# Fitting a nanobody to a Kribbella DUF2188 protein

A tryptophan, set beside a tyrosine on a helix, is the most distinctive residue of the site considered here. The target is a DUF2188 domain-containing protein from Kribbella, possibly just one domain of it, and the binder is a nanobody. All structures and effects on binding are computed predictions, and none has been measured.

Target sequence: MDDVETYYDDGEWKCRWVNGREPFASGTDMSRLIAQGATVAHWYAVDHIIRDADGAIIERNSYRNAGDCSEPLLDSHRKSATPRRASA

Starting nanobody: QVQLVESGGGLVQPGGRLRLSCAASGFTFSDYPMQWYRQSPGTERELVAAISRDGRETDYGDSVKGRFTISRDNAKTTVYLEMNSLKPEDTATYYCSAISPRGNYWGRGTQVTVSS

In silico complex, binder last:
Amino acid sequence: MDDVETYYDDGEWKCRWVNGREPFASGTDMSRLIAQGATVAHWYAVDHIIRDADGAIIERNSYRNAGDCSEPLLDSHRKSATPRRASA
Amino acid sequence: QVQLVESGGGLVQPGGRLRLSCAASGFTFSDYPMQWYRQSPGTERELVAAISRDGRETDYGDSVKGRFTISRDNAKTTVYLEMNSLKPEDTATYYCSAISPRGNYWGRGTQVTVSS
């Protein structure tokens, strides 16, 4: 099962399939690459692994139950974005 | 072999509209979410819109929300991008893509230029 990871490499944030394929997204904004990785993981109903700049897993979000329950409710009502995204 | 062929780009005035199409072949289209990305010279590729396999869920980049609509027709193996209220900053090459565990596939792109 190929999960998705968002990771830092060579001065950029990137997204790839965990099995070592080429990245399918890259950029300098961590939040943007996390969002892109989450979207792809949601599409394929796999986990999204987020790594820090040293490669350590800092977050793992599962979309494996995203079938009929793939509504915003399932991704926890955007609650994780409220204070951090709004205020800095 | 996978092919994604975009069409419908062109030159349009600000406030105008265009509809892009992407014809897909070489894979089971209905098993794949599809995306539109765009890129201008000197910029990073930007996710514009994405659509789930059955077309029930969509996502949009912040800069195009409310103006662009992604859709798909699985019987025609085609994904669309309806672009309204176009702005000069929408000028870019638009790429259709299928990002998958088996490979990341990109079309050749179609140019959209928004200029008076």

Numbering runs sequentially along each chain, without an antibody scheme. The tryptophan is the target's W43 and its neighbour is Y44. Every change is made in the nanobody, and each trial is compared with the current lead, the best design so far. The first lead is the starting nanobody, which cannot be placed on the target with confidence.

## Trial 1: A50P/S100V/R102S

With A50P/S100V/R102S, the modelled interface deteriorates. Proline constrains the backbone in CDR2, while CDR3 gains a branched side chain and loses a positive charge. Neither design docks reliably, so no contact explains the decline, and the changes are dropped.

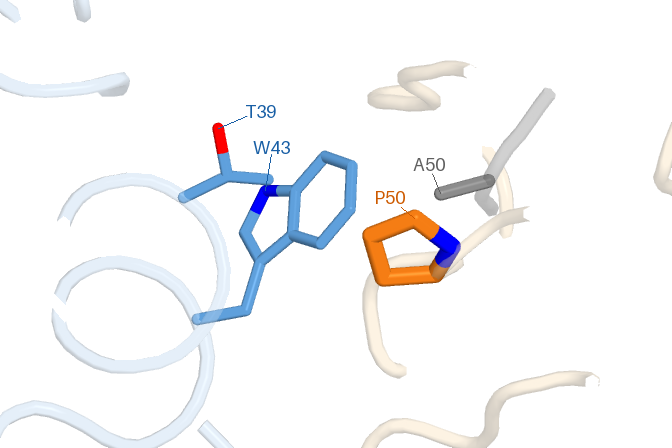
A50P near target T39 and W43, with the old side chain in gray, the new one in orange and target residues in blue. Each close-up shows one of several predicted models, with close polar atoms joined by dashes; the description keeps to bonds found in a majority of the models.

## Trial 2: Q35P

Q35P leaves predicted affinity about where it was. Replacing this polar CDR1 residue with a rigid proline leaves the binding position just as uncertain, and the starting design remains the current lead.

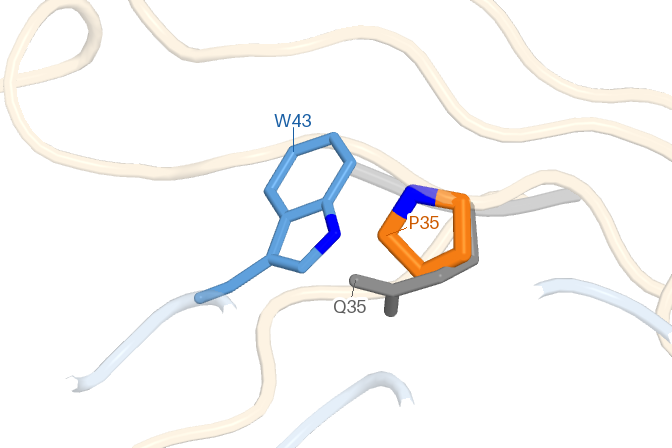
Q35P with target W43.

## Trial 3: S100N/P101H

Predicted affinity decreases with S100N/P101H. These adjacent CDR3 changes add larger polar groups and remove proline's restraint on the loop. Without a dependable model of the complex, the cause stays open, and neither is kept.

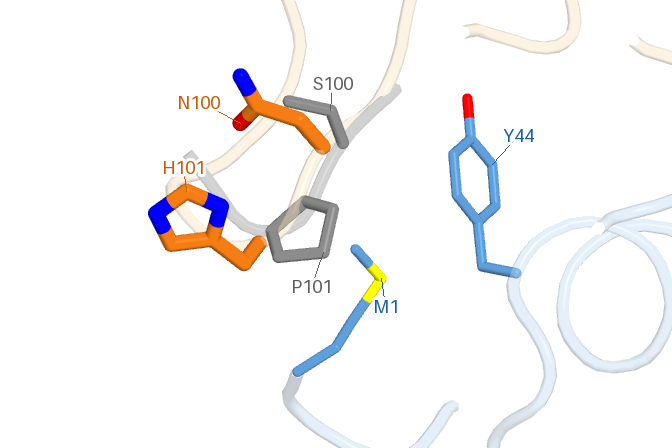
S100N/P101H with target M1 and Y44, the old binder laid onto the new pose.

## Trial 4: E57K/I99P/S100G

E57K/I99P/S100G makes the modelled interface deteriorate. It reverses a charge in CDR2 and puts a rigid residue next to a very flexible one in CDR3. The variant finds no settled position that would show which change matters, and it is discarded.

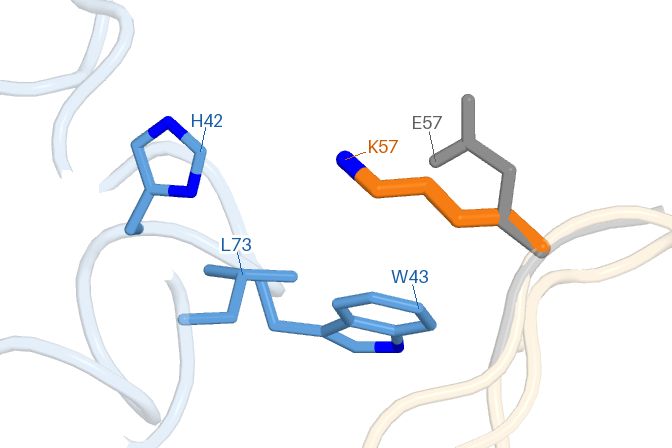
E57K with target H42, W43 and L73, the old binder laid onto the new pose.

## Trial 5: R56K

After R56K, predicted affinity is essentially unchanged. The swap preserves a positive charge in CDR2, and the lysine makes no persistent contact with the target. The current lead keeps its arginine.

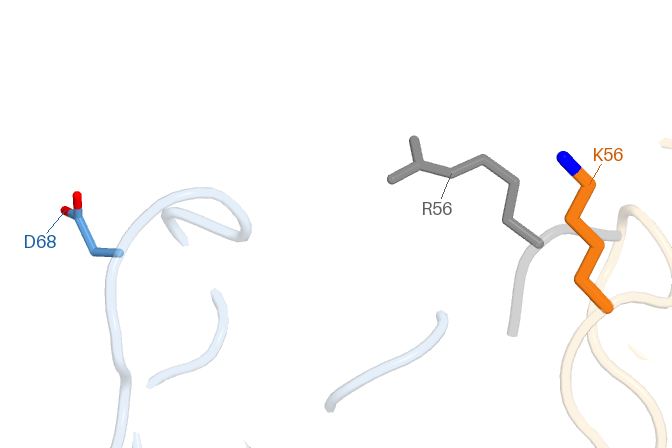
R56K with target D68.

## Trial 6: P101L

P101L causes a decrease in predicted affinity. Leucine is hydrophobic but lacks the ring that restricts proline's backbone, so CDR3 may become less ordered. Docking is too uncertain to check that idea, and the proline stays.

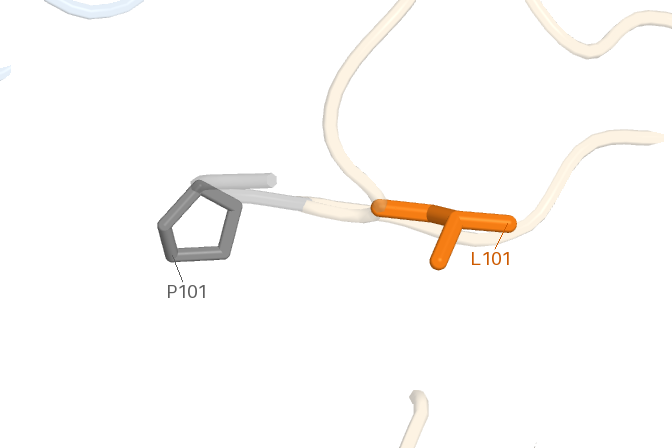
P101L, with the old binder laid onto the new pose and no target residue close enough to draw.

## Trial 7: Q35R/A50I/R53W

The modelled interface deteriorates under Q35R/A50I/R53W. All three side chains grow, one in CDR1 and two in CDR2, yet the nanobody still lacks a reliable placement. No contacts account for the result, and the starting design stays in the lead.

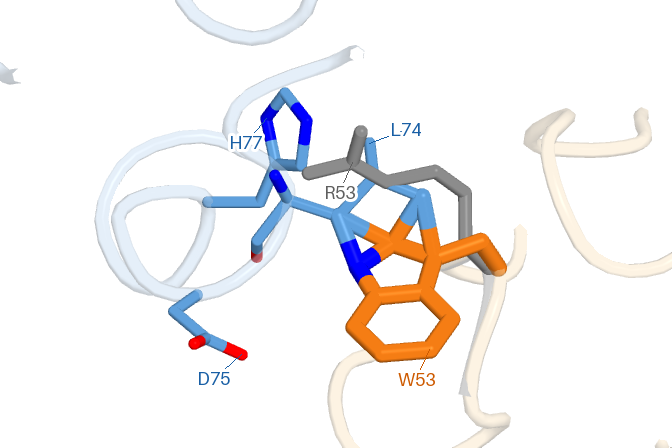
R53W with target L74, D75 and H77, the old binder laid onto the new pose.

## Trial 8: Q35G/S52N

With Q35G/S52N, the modelled interface improves greatly. The nanobody now takes up a defined position, with N52 in CDR2 resting against the target's W43, whose broad indole ring offers a good packing surface. G35 makes no lasting contact, although removing the glutamine may leave room for the target to approach. The gain belongs to the pair, and both changes enter the current lead.

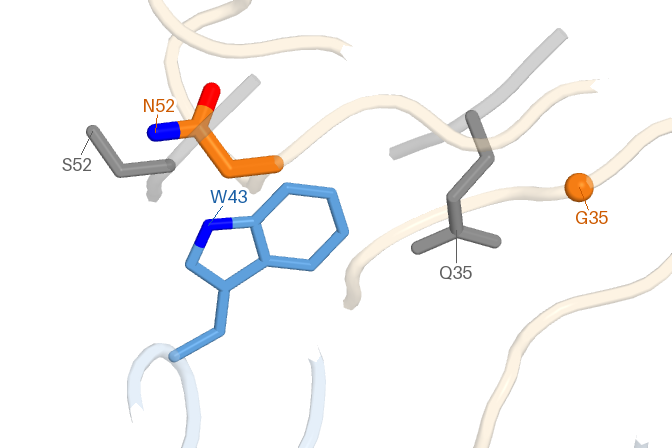
Q35G/S52N with target W43.

## Trial 9: I99V

I99V sharply decreases predicted affinity. In the current lead, I99 of CDR3 lies against the target's F24 and V40, and its backbone hydrogen-bonds to target Y44. Valine is only one carbon smaller, but the defined placement disappears. With the surrounding residues as they are, the nanobody may need isoleucine's reach to fill this hydrophobic patch. I99 is retained.

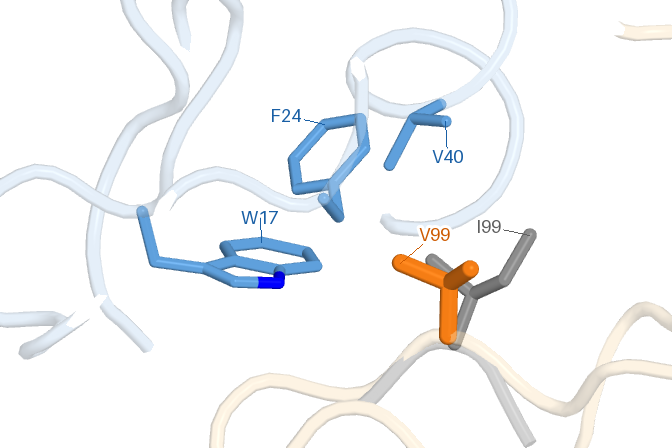
I99V with target W17, F24 and V40.

## Trial 10: N52I/D59N/S100F

Predicted affinity falls steeply with N52I/D59N/S100F. Beforehand, N52 meets target W43, D59 grazes target Q36 and T39, and the backbone of S100 hydrogen-bonds to target W17. Afterwards, no dependable arrangement remains. Branching at 52, lost charge at 59 or bulk at 100 could each be responsible, and all three are set aside.

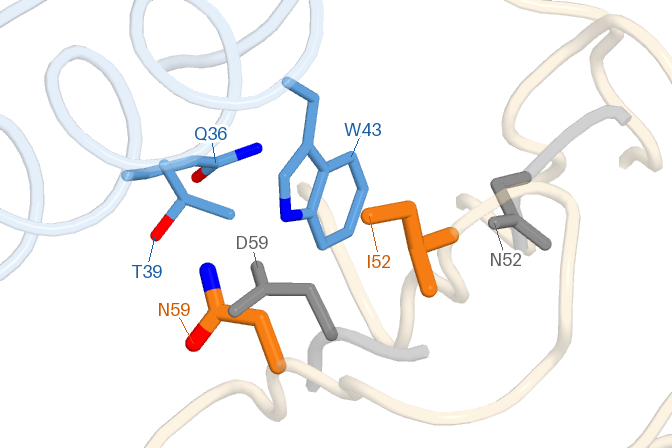
N52I/D59N with target Q36, T39 and W43.

## Trial 11: N104S

N104S increases predicted affinity. The CDR3 asparagine only brushes the target's F24, and the smaller serine has no consistent contact. Elsewhere, the backbone of nanobody L47 loses a hydrogen bond to target Q36. The contacts do not explain the gain, though a smaller residue may let the loop settle more easily. S104 joins the current lead.

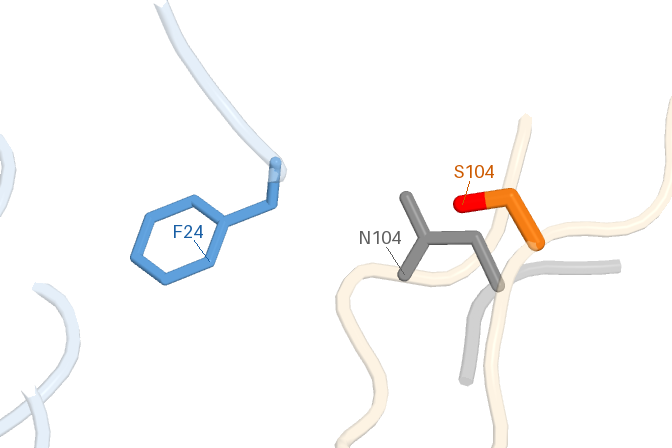
N104S with target F24.

## Trial 12: N52R/I99Y

Under N52R/I99Y, the modelled interface deteriorates severely. The lead has N52 against target W43 and I99 nestled among target W17, F24 and V40, with a backbone hydrogen bond to Y44. The variant cannot be placed reliably. Tyrosine may be too large for that space, but the arginine could also contribute. Neither is carried forward.

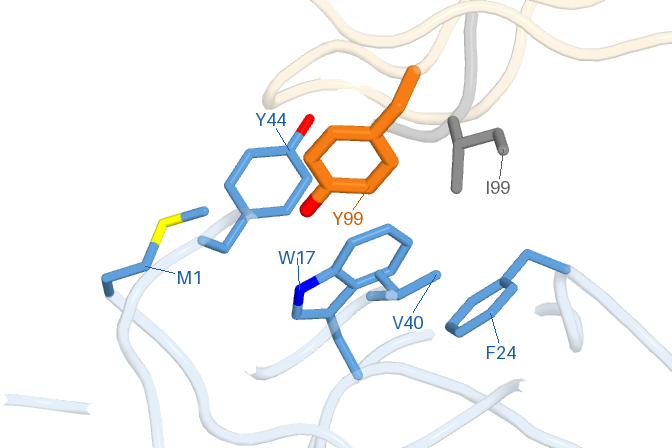
I99Y with target M1, W17, F24, V40 and Y44, the variant laid onto the earlier design's pose.

## Trial 13: R53M/P101F

R53M/P101F has little net effect on predicted affinity. In CDR2, R53 hydrogen-bonds to the backbone of target W43, whereas methionine lies against W43 and Y44. Phenylalanine at 101 touches the same target residues as proline: M1, W17 and Y44. The changes could both be neutral or could cancel out, and the current lead stands.

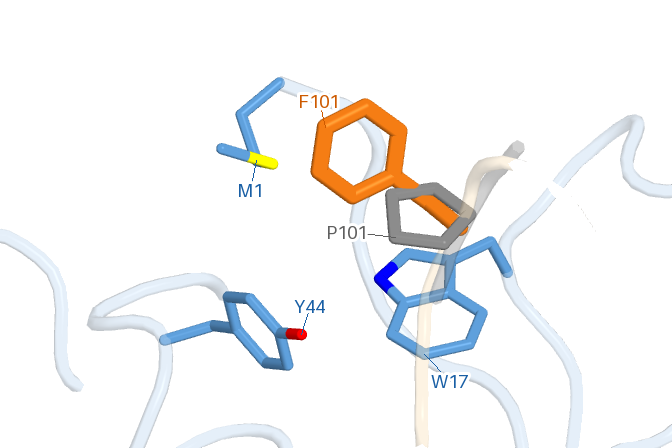
P101F with target M1, W17 and Y44.

## Trial 14: Y32E/E57I/T58V

A large decrease in predicted affinity follows Y32E/E57I/T58V. In the lead, nanobody Y32 lightly touches target Y44 and T58 skims target W43, while E57 both lies against W43 and hydrogen-bonds to it. Isoleucine's side chain cannot make that bond, a plausible reason why the docking becomes uncertain, though no change is tested alone. All are dropped.

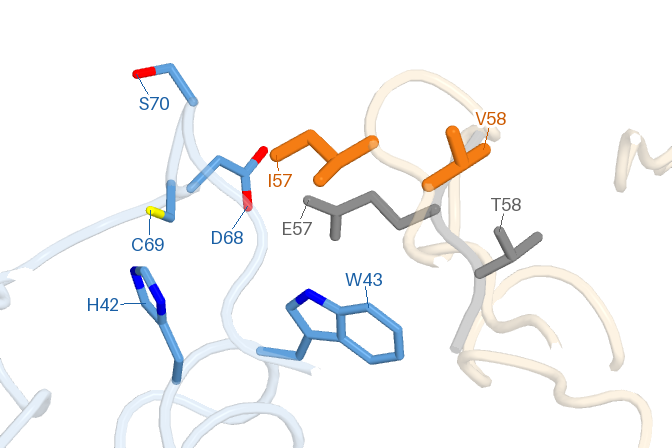
E57I/T58V with target H42, W43, D68, C69 and S70.

## Trial 15: R53M

With R53M alone, the modelled interface improves. The hydrogen bond to the target's W43 backbone gives way to contact between methionine and target Y44. A flexible, nonpolar chain probably suits this aromatic surface, and it costs less to remove from water than a charged one. The result also suggests that P101F offsets this benefit in trial 13. M53 becomes part of the current lead.

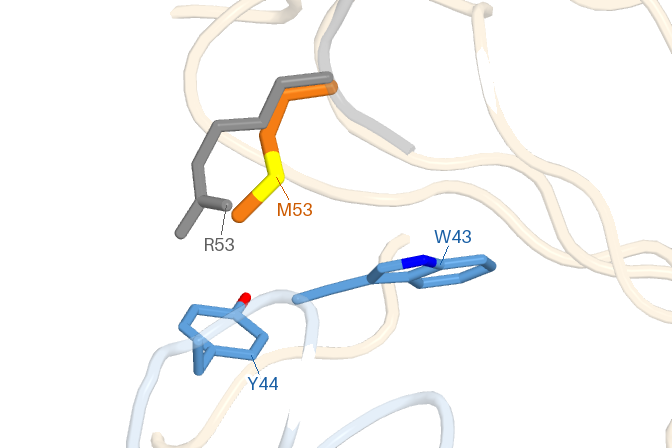
R53M with target W43 and Y44.

## Trial 16: P33I/N52K/I99V

Predicted affinity increases with P33I/N52K/I99V. In CDR1, I33 keeps proline's contacts with target W43 and Y44 and also reaches V40. K52 rests against W43, as asparagine did. V99 keeps target F24 and the backbone bond to Y44, but touches W17 instead of V40.

The nanobody also shifts on the target. Its D31 backbone gains a hydrogen bond to target Y44, its Y37 trades a bond to the F24 backbone for one to Q36, and its E44 meets target G27. Target R32 loses a salt bridge with nanobody D59 and a hydrogen bond with the Y60 backbone.

I99V is costly alone in trial 9, so its effect seems to depend on context. Perhaps I33 now covers V40 in its place. All three changes pass into the current lead, with the credit shared.

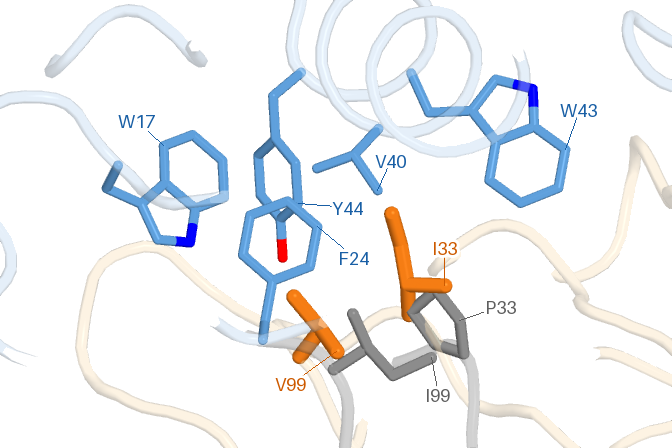
P33I/I99V with target W17, F24, V40, W43 and Y44.

## Trial 17: D31V

D31V makes no appreciable difference to the modelled interface. This CDR1 position hydrogen-bonds to target Y44 through its backbone, which valine supplies as well as aspartate does. The side chain appears to matter little, and D31 stays.

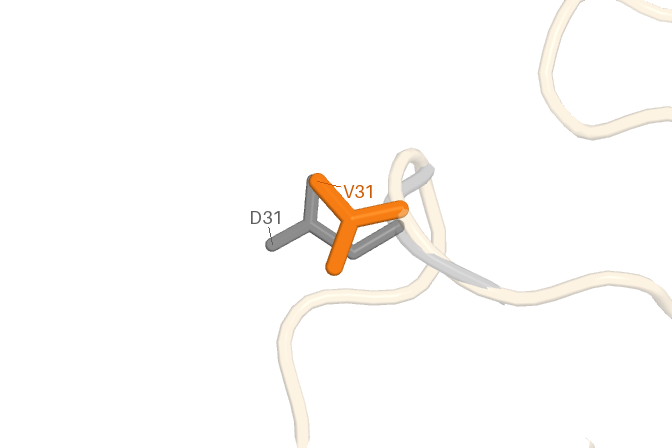
D31V, with no target residue close enough to draw.

## Trial 18: S104P

S104P brings a steep decrease in predicted affinity. Serine by now lies against target F24, and proline touches both F24 and E22. The nanobody's hydrogen bonds rearrange: the backbone link to target Y44 moves from D31 to I33, Y37 switches from target Q36 to the F24 backbone, and E44 loses a bond to target T28. Proline may force CDR3 into a shape that seats the whole nanobody less well, despite the added contact. S104 is kept.

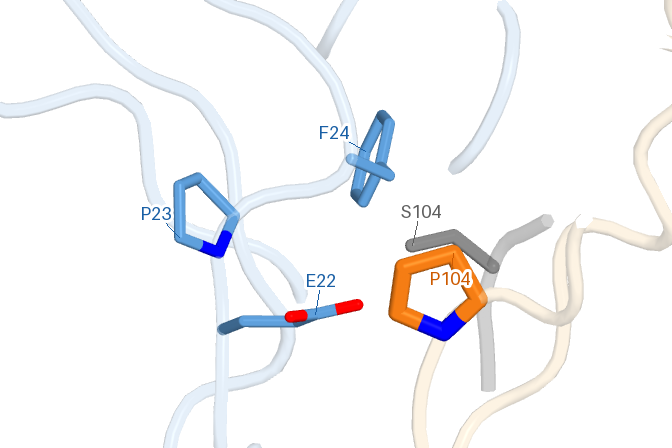
S104P with target E22, P23 and F24.

## Trial 19: S100G

The modelled interface holds roughly steady with S100G. Glycine preserves the backbone hydrogen bond to target W17. Nanobody I33 gains a backbone bond to target Y44 while P101 loses contact with W17, and these effects may balance. The current lead is unchanged.

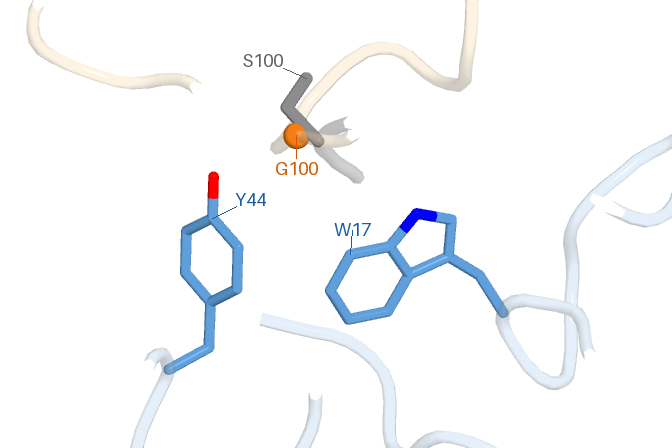
S100G with target W17 and Y44.

## The resulting design

The best design overall comes from trial 16 and carries P33I/Q35G/S52K/R53M/I99V/N104S relative to the start. Its interface is confidently modelled, and its predicted affinity is far higher.

Final nanobody: QVQLVESGGGLVQPGGRLRLSCAASGFTFSDYIMGWYRQSPGTERELVAAIKMDGRETDYGDSVKGRFTISRDNAKTTVYLEMNSLKPEDTATYYCSAVSPRGSYWGRGTQVTVSS

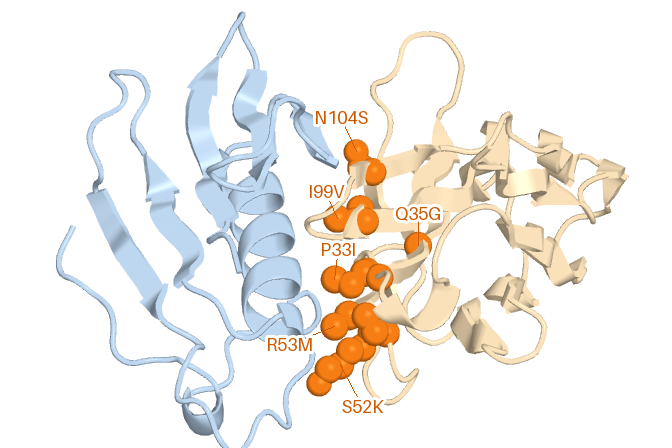
The whole final complex, with the target pale blue, the binder pale orange and side chains that differ from the start as orange spheres.

## What this target wants from a binder

The predictions favor covering the target's W43 and Y44 with side chains that can lie against aromatic rings. Nanobody I33 spans both and reaches V40, while nonpolar M53 suits Y44 better than arginine does. A50, K52, E57 and D59 surround W43, with the two acids hydrogen-bonding to target W43 and T39, respectively. Glycine at 35 accompanies the largest gain, although it is never tested alone.

Against target W17 and F24, the models favor a compact CDR3: a branched aliphatic residue at 99, sized to match its neighbours, proline at 101 and serine at 104. Positions 31 and 100 bond through their backbones and tolerate valine and glycine, respectively. Framework residues Y37, E44 and L47 extend the interface over target Q36, G27 and T28.

The clearest things to avoid are proline at 104 and shortening residue 99 on its own while 33 is still proline. Aromatic residues at 99 or 100 and loss of the acid at 57 are also suspect, though they appear only in combinations. Throughout, the predictions favor a good fit of the whole nanobody over an extra contact at any one position.